# Shaping a nanobody against a DUF3168 protein

The target is a DUF3168 domain-containing protein from Nitratidesulfovibrio.

Target sequence: MSGVDFEQVMQAALAADAGVAGIVSRRIFPLSAPKGAPLPFITYQRVSGAPEAVLDGDAPCERISIQIDAWAKTYAEAKRLAKAVRGVMTGAEFAAELDEDRDLSDEEARVCRVSMDFIVWA

Starting nanobody, numbered sequentially rather than by an antibody scheme: EVQLVESGGGLVQPGGSLRLSCVGSGRSLKYSIMGWYRQAPGQEPEFLARIASAVLTKYADSVKGRFTISRDLAKSTVYLQMDYLKPEDTAVYYCNAFFPKTKESAWGQGTQVTVSS

Predicted structure:
């Protein structure tokens, strides 16, 4: 039986993906990046994760809502990173549903962010 | 439409092992949550295990450490390895697939497992 939390499995899968690692190396942080962390990087956080009886026939499962942000100096780089993240999350390992995404930028600070909300069933 | 067929049930002595298989057809299982349930006569169905990926698994307390769920997507098959079987494990075992995007589910017809000397 498993005692591994979803976030740990997700972080490991993102870190193992060549497309993601080729952009951020190991810079995949829970909640926020450490002070001084160089761009690009990924942050993630669980938005909600409560047991729900959403399956027909009363089978228990967990609906996990998770936010993953791709941070970069340029819009093109942030979108490329977001695409790599989306590939991992919506692929066979997690079969996540992209619920919503948002492009956020601050031209003066030269920071671009693509924020993605995923739903994962476990 | 997905079709699930269980196999691998049978008669086994207490302490023995069985491996159940559930073969899916008609639709890829890639994006499904697969599960195993069992039901003895006169009893409510009991959840045993489910798998969403090789590492995203959940087990009922009654079978933790004895049962292992796994899958082989290339063969469209999910497995339940059952070890240290006890007479109370006697039941019809059912495979289930749940597809989160469409909220559809499917059940197999079941395979009998009997644990007795």
């Amino acid at each position: 039986m498993s005692g591994v939390d979803f976030e740990q499995v997700m972080q490991a899968a993102l870190a193992a993906d060549a497309g993601v690692a080729g952009i951020v190396s190991r810079r995949i942080f829970p909640l926020s990046a450490p002070k001084g962390a160089p761009l690009p990087f990924i942050t993630y956080q669980r938005v909600s994760g409560a047991p729900e009886a959403v399956l027909d026939g009363d089978a228990p499962c967990e609906r996990i809502s998770i936010q993953i942000d791709a941070w970069a100096k340029t819009y093109a780089e942030a979108k490329r990173l977001a695409k790599a993240v989306r590939g991992v999350m919506t692929g066979a390992e997690f079969a996540a549903e992209l619920d919503e995404d948002r492009d956020l930028s601050d031209e003066e600070a030269r920071v671009c962010r693509v924020s993605m909300d995923f739903i994962v069933w476990a | 439409e997905v079709q699930l067929v269980e196999s691998g049930g049978g008669l086994v002595q207490p302490g023995g092992s069985l491996r159940l298989s559930c073969v899916g057809s008609g639709r890829s299982l890639k994006y499904s949550i697969m599960g195993w349930y069992r039901q003895a006569p006169g009893q409510e169905p009991e959840f045993l295990a489910r798998i969403a990926s090789a590492v995203l698994t959940k087990y009922a307390d009654s079978v933790k450490g004895r049962f292992t769920i796994s899958r082989d997507l290339a063969k469209s098959t999910v497995y339940l390895q059952m070890d240290y079987l006890k007479p109370e494990d006697t039941a019809v075992y059912y495979c289930n697939a749940f597809f989160p995007k469409t909220k559809e589910s499917a059940w197999g017809q079941g395979t009998q497992v009997t644990v007795s000397s």

Every structure and binding effect here is computed, not measured.

## The binder loops around target Trp121 and Leu55

Q: Binder Ile33, in CDR1, rests against target Trp121, while Tyr59 in CDR2 has no consistent partner. What does I33L+Y59L do?

A: Predicted affinity is essentially unchanged, so the starting nanobody remains the working design. Leu33 touches target Trp121 and Ala122, and Leu59 stays unengaged. Leucine probably supplies much the same hydrophobic surface as isoleucine.

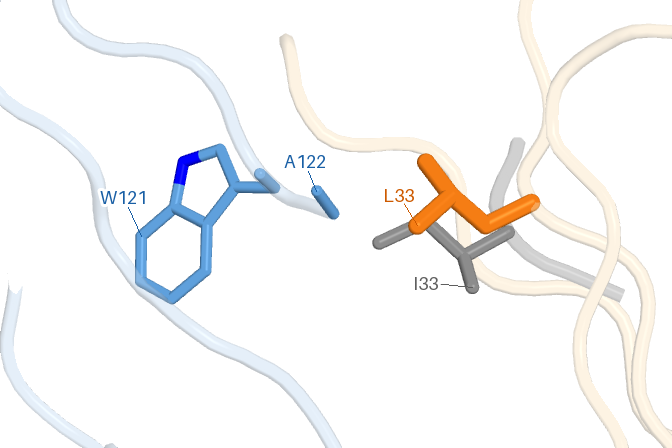
I33L beside target Trp121 and Ala122, with the old side chain gray, the new one orange and target residues blue. These views use one predicted model apiece and draw its polar contacts as dashes; a bond that most other predictions lack is treated as absent in the text.

Q: Binder Arg50 hydrogen-bonds to the backbone of target Pro60, which Lys58 grazes. In CDR3, Phe98 lies against target Leu55 and Ser105 makes no lasting contact. How does R50G+K58P+F98W+S105V fare?

A: This candidate is inferior by the score and cannot be placed reliably on the target. Losing the arginine's hydrogen bond or constraining CDR2 with proline could be responsible.

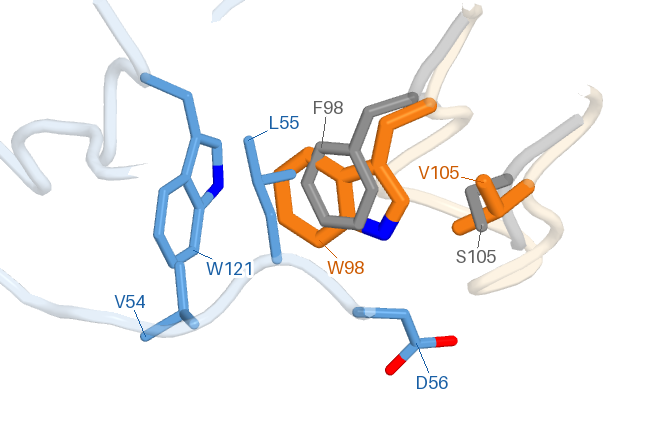
F98W and S105V, overlaid on the earlier design's pose, with target Val54, Leu55, Asp56 and Trp121.

Q: What about I33L alone, replacing the binder isoleucine that meets target Trp121?

A: Computed binding holds level, and the substitution is not kept. Leu33 now leans on target Cys61, apparently trading one nonpolar contact for a comparable one.

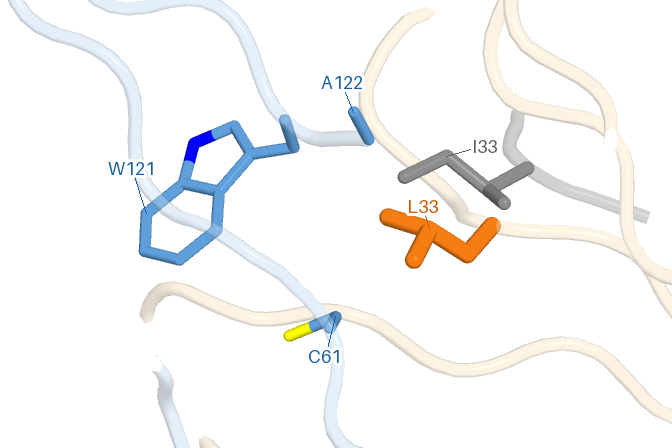
I33L with target Cys61, Trp121 and Ala122.

Q: Binder Ser53 brushes target Glu93, and binder Phe98 contacts target Leu55. What follows from S53R+F98R?

A: Predicted affinity is lower. No dependable pose emerges, so there is no evidence of a salt bridge to target Glu93. Arginine may be too bulky at 53, too polar at 98, or both.

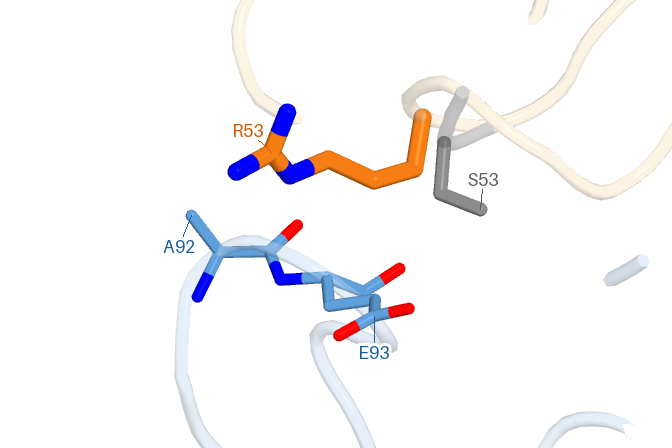
S53R with target Ala92 and Glu93.

Q: Y31W+S53K+F98K+P100V alters those same positions, plus binder Tyr31, which lies on target Ala95, and Pro100, which lies on target Trp121. What happens?

A: Computed binding goes down, and the new contacts are uncertain. The lysines may pose the same difficulties as arginine, though the other substitutions could matter as much.

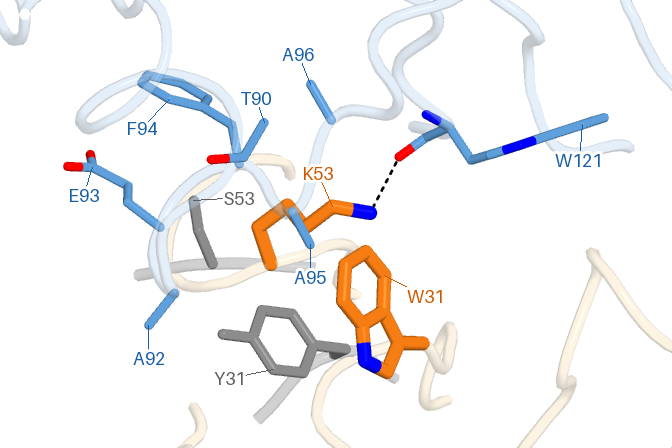
S53K and Y31W with target Thr90, Ala92 through Ala96, and Trp121.

Q: Binder Tyr31, Arg50 and Pro100 engage target Ala95, Pro60 and Trp121 respectively, and Thr57 just reaches target Ser2. How does Y31V+R50E+T57G+P100V compare?

A: It is far inferior by the score, with no trustworthy placement. One plausible cause is that glutamate cannot replace arginine as a hydrogen-bond donor to a backbone carbonyl.

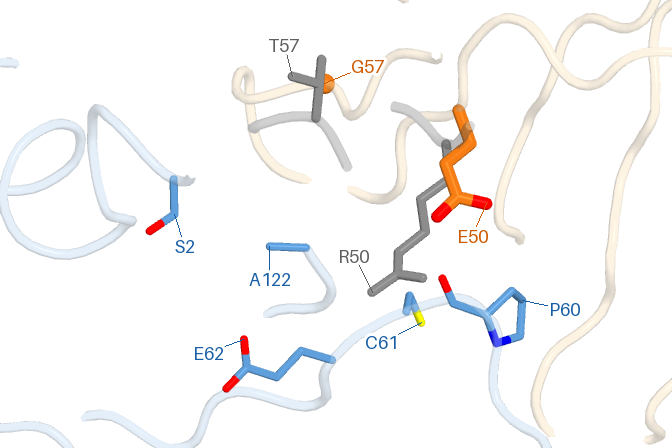
R50E and T57G with target Ser2, Pro60, Cys61, Glu62 and Ala122.

Q: What does F98W do by itself, enlarging the binder ring that sits on target Leu55?

A: Predicted affinity stays about the same, and the working design is still the original. Trp98 spreads across target Glu52, Val54, Cys61 and Trp121 instead. The site seems to accept either aromatic ring, and touching more residues need not bring a gain.

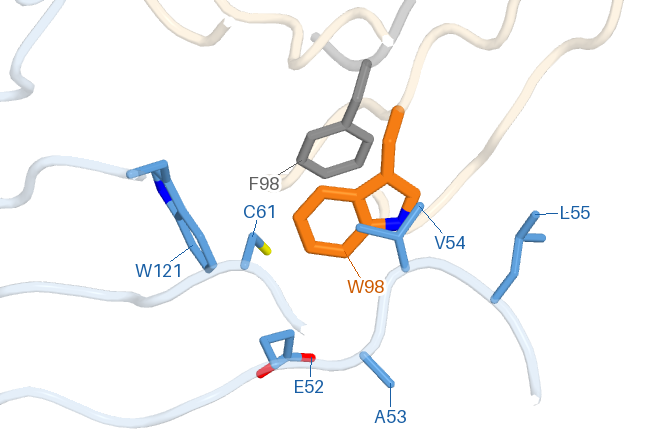
F98W with target Glu52 through Leu55, Cys61 and Trp121.

## The target loop from Thr90 to Ala95

Q: Binder Tyr31 covers target Ala95, while binder Ala54 has no regular contact. What comes of Y31N+A54T?

A: Computed binding goes up, and this candidate becomes the working design. Asn31 only skims target Ala95, and Thr54 lightly meets target Ala92 and Glu93. The nanobody also shifts: its Arg50 settles against target Pro60, and its Phe98 leaves target Leu55 for Cys61. That repositioning may explain the gain, but neither substitution can be credited alone.

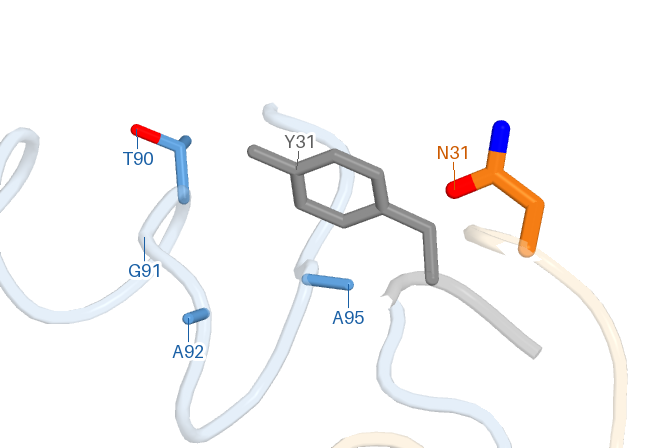
Y31N with target Thr90, Gly91, Ala92 and Ala95.

Q: Binder Ser53 now presses on target Glu93 and Phe94 and hydrogen-bonds to the latter's backbone. What is the effect of S53G?

A: Predicted affinity is higher, and S53G is carried forward. Gly53 itself hardly touches the target loop, and binder Ala52 loses target Ala122. However, binder Thr54 now nestles against target Ala92 and forms backbone-to-backbone hydrogen bonds with Ala92 and Glu93. Removing the side chain probably lets the main chains approach and pair, so the benefit appears at a neighbouring residue.

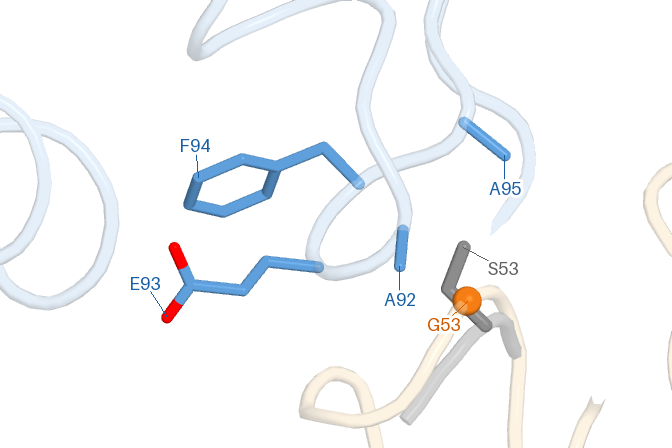
S53G with target Ala92, Glu93, Phe94 and Ala95.

## The patch around target Pro60 and Cys61

Q: Binder Arg50 lies along target Pro60 and Cys61 and hydrogen-bonds to the backbones of Pro60 and Ala122. Binder Pro100 still meets target Trp121. Where does R50Y+P100A lead?

A: Computed binding goes down sharply. Tyr50 touches and bonds to target Ala122 but loses Pro60 and Cys61, while Ala100 retains target Trp121. Added contacts, binder Phe47 with target Ala59 and binder Phe98 with target Val54, do not compensate. Tyrosine likely cannot bridge separate backbone sites as arginine's branched tip does, although P100A may contribute.

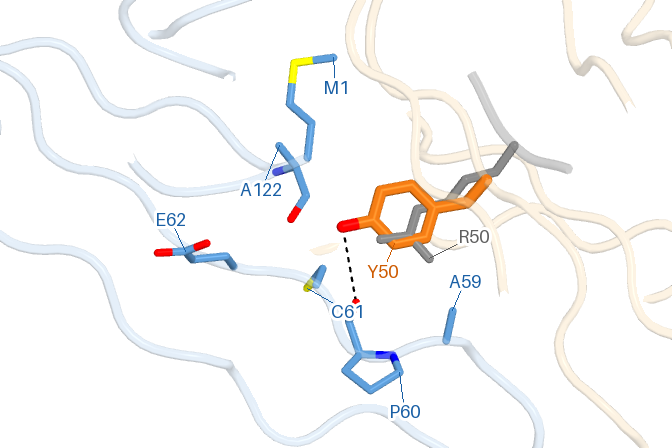
R50Y with target Met1, Ala59 through Glu62, and Ala122.

Q: Binder Thr54 pairs with the backbone of target Ala92 and Glu93, and binder Phe98 rests on target Pro60 and Cys61. What does T54S+F98D bring?

A: Predicted affinity is much lower. Ser54 keeps the pairing and swaps packing against target Ala92 for another hydrogen bond, and binder Lys30 bonds to the backbone of target Thr90. Asp98 merely grazes target Val54 and Leu55. A short, charged side chain on this nonpolar patch is the likelier problem, but the lost threonine methyl may also count.

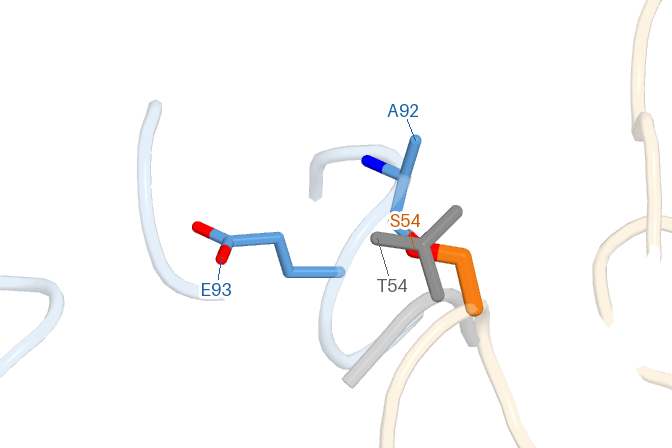
T54S with target Ala92 and Glu93.

Q: And F98Q alone, exchanging the binder ring on target Pro60 and Cys61 for a neutral amide?

A: The candidate is inferior by the score. Gln98 turns to target Leu55, and binder Arg50 no longer lies snugly against target Pro60 and Cys61. The ring may both cover nonpolar surface and help seat the arginine.

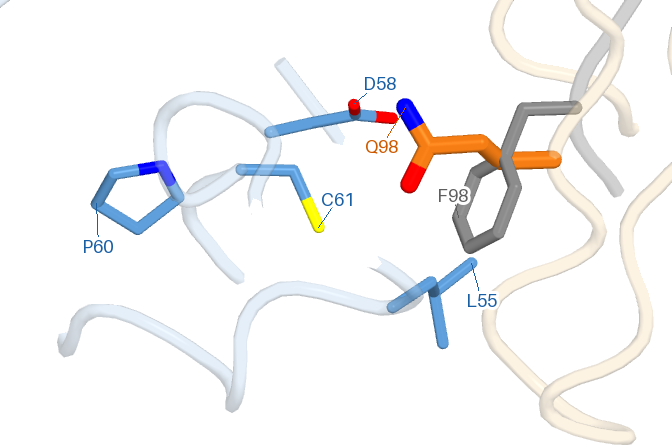
F98Q with target Leu55, Asp58, Pro60 and Cys61.

## Target Glu52, Trp121 and the nearby loop

Q: Binder Ile33 contacts target Cys61 and Trp121, and binder Pro100 also meets that tryptophan. In CDR2, Ala52 skims target Glu93, Trp121 and Ala122, and Lys58 brushes target Met1. How does I33L+A52V+K58A+P100F fare?

A: It is superior by the score and becomes the working design. Phe100 spans target Glu52, Cys61 and Trp121, Val52 presses on target Trp121, and Leu33 meets target Val54 and Cys61. Ala58 just reaches target Pro60.

Elsewhere, binder Lys30 bonds to the backbone of target Thr90, and framework Tyr37 and Phe47 gain target Leu55 and Asp58 respectively. Binder Arg50 gives up its packing but keeps its hydrogen bonds, and Phe98 loses target Cys61. Fuller hydrophobic coverage around target Trp121 plausibly outweighs those losses, though the credit belongs to the whole set.

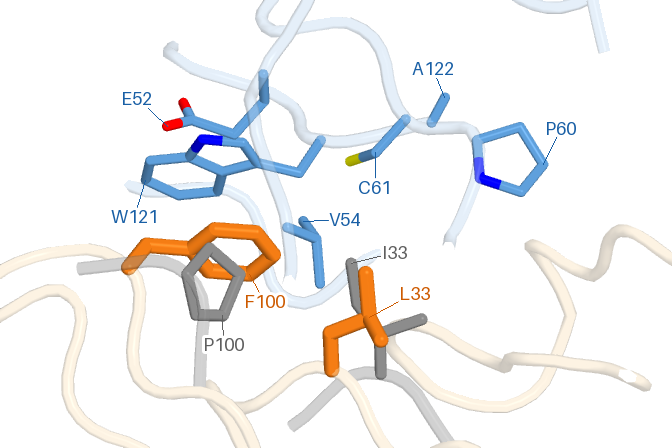
I33L and P100F with target Glu52, Val54, Pro60, Cys61, Trp121 and Ala122.

Q: Binder Arg50 bonds to target Pro60 and Ala122, binder Thr54 pairs with target Ala92 and Glu93, and binder Val52 and Phe100 share target Trp121. What results from R50P+V52I+T54Q+F100Y?

A: Computed binding goes down steeply, and the complex has no reliable arrangement. Proline removes the arginine's hydrogen bonds and may distort its strand, but the individual effects cannot be separated here.

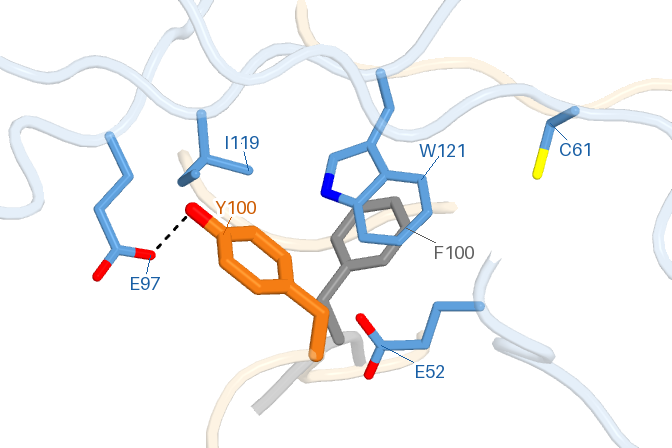
F100Y with target Glu52, Cys61, Glu97, Ile119 and Trp121.

Q: F100Y alone adds a hydroxyl to the binder ring touching target Glu52, Cys61 and Trp121. What does that do?

A: Predicted affinity is far lower. Of those partners, Tyr100 keeps only Trp121. Binder Leu33 loses target Val54 and binder Trp107 loses target Leu55, although Lys101 gains packing against target Glu97. The hydroxyl probably lacks room or a suitable partner, displacing the ring and loosening nearby contacts.

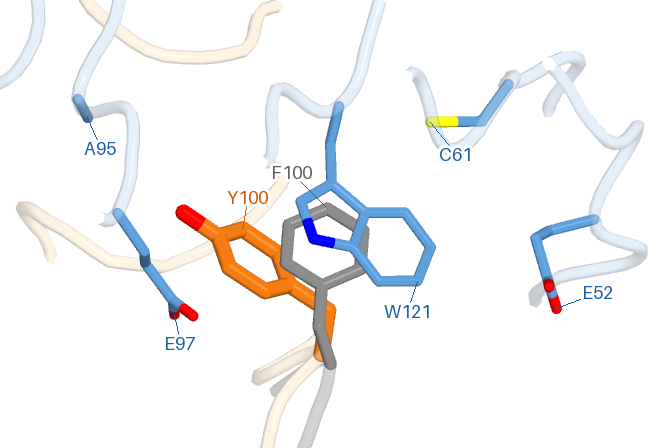
F100Y with target Glu52, Cys61, Ala95, Glu97 and Trp121.

Q: Binder Thr54 sits against target Ala92 and pairs with the backbone there and at Glu93. How does T54Y compare?

A: By the score, it is greatly inferior and is not kept. Tyr54 preserves those interactions, so its own contacts do not explain the drop. Farther away, binder Phe100 loses target Glu52 and Cys61, Phe47 loses target Asp58, and Tyr37 gains target Gly57. The large ring may tilt the nanobody.

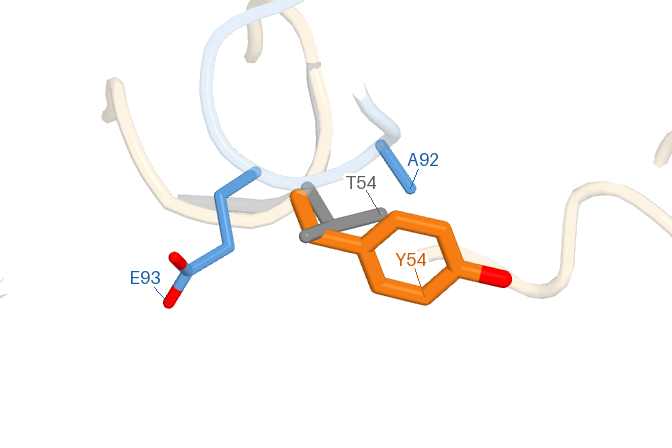
T54Y with target Ala92 and Glu93.

## The interface as a whole

The best design carries Y31N+I33L+A52V+S53G+A54T+K58A+P100F. Its predicted affinity is far higher than the starting nanobody's, and its interface is modelled with confidence.

Final sequence: EVQLVESGGGLVQPGGSLRLSCVGSGRSLKNSLMGWYRQAPGQEPEFLARIVGTVLTAYADSVKGRFTISRDLAKSTVYLQMDYLKPEDTAVYYCNAFFFKTKESAWGQGTQVTVSS

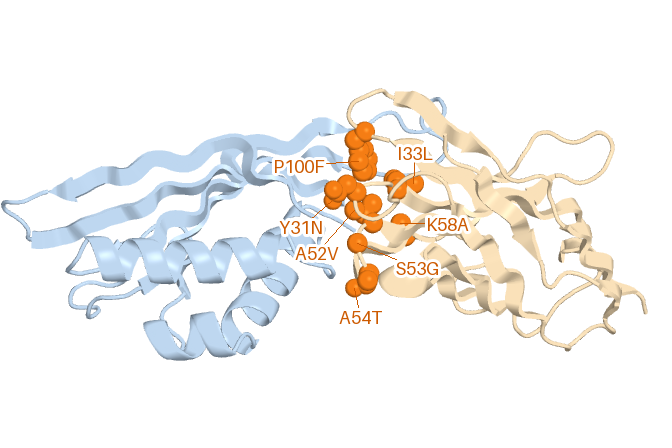
The final complex, with the target pale blue, the binder pale orange and side chains that differ from the start as orange spheres.

The predictions favor a binder that covers target Val54, Cys61 and Trp121 with hydrophobic side chains: aliphatic Leu33 and Val52, and aromatic Phe98 and Phe100. Framework Tyr37, Phe47 and Trp107 extend that coverage along the target loop from Leu55 to Pro60.

They also favor hydrogen bonds to the target's backbone. Binder Arg50 bridges target Pro60 and Ala122, while Gly53 appears to let its neighbours Thr54 and Val55 pair with the target's Ala92 and Glu93 segment. Binder Lys101 and Lys103 add salt bridges to target Glu97 and Glu52 respectively, though no candidate tests their worth.

The clearest things to avoid in the binder are tyrosine at 54 or 100 and a polar, nonaromatic replacement for Phe98. Replacing Arg50 or putting a long, charged side chain at 53 also looks unfavorable, on evidence from combined substitutions only.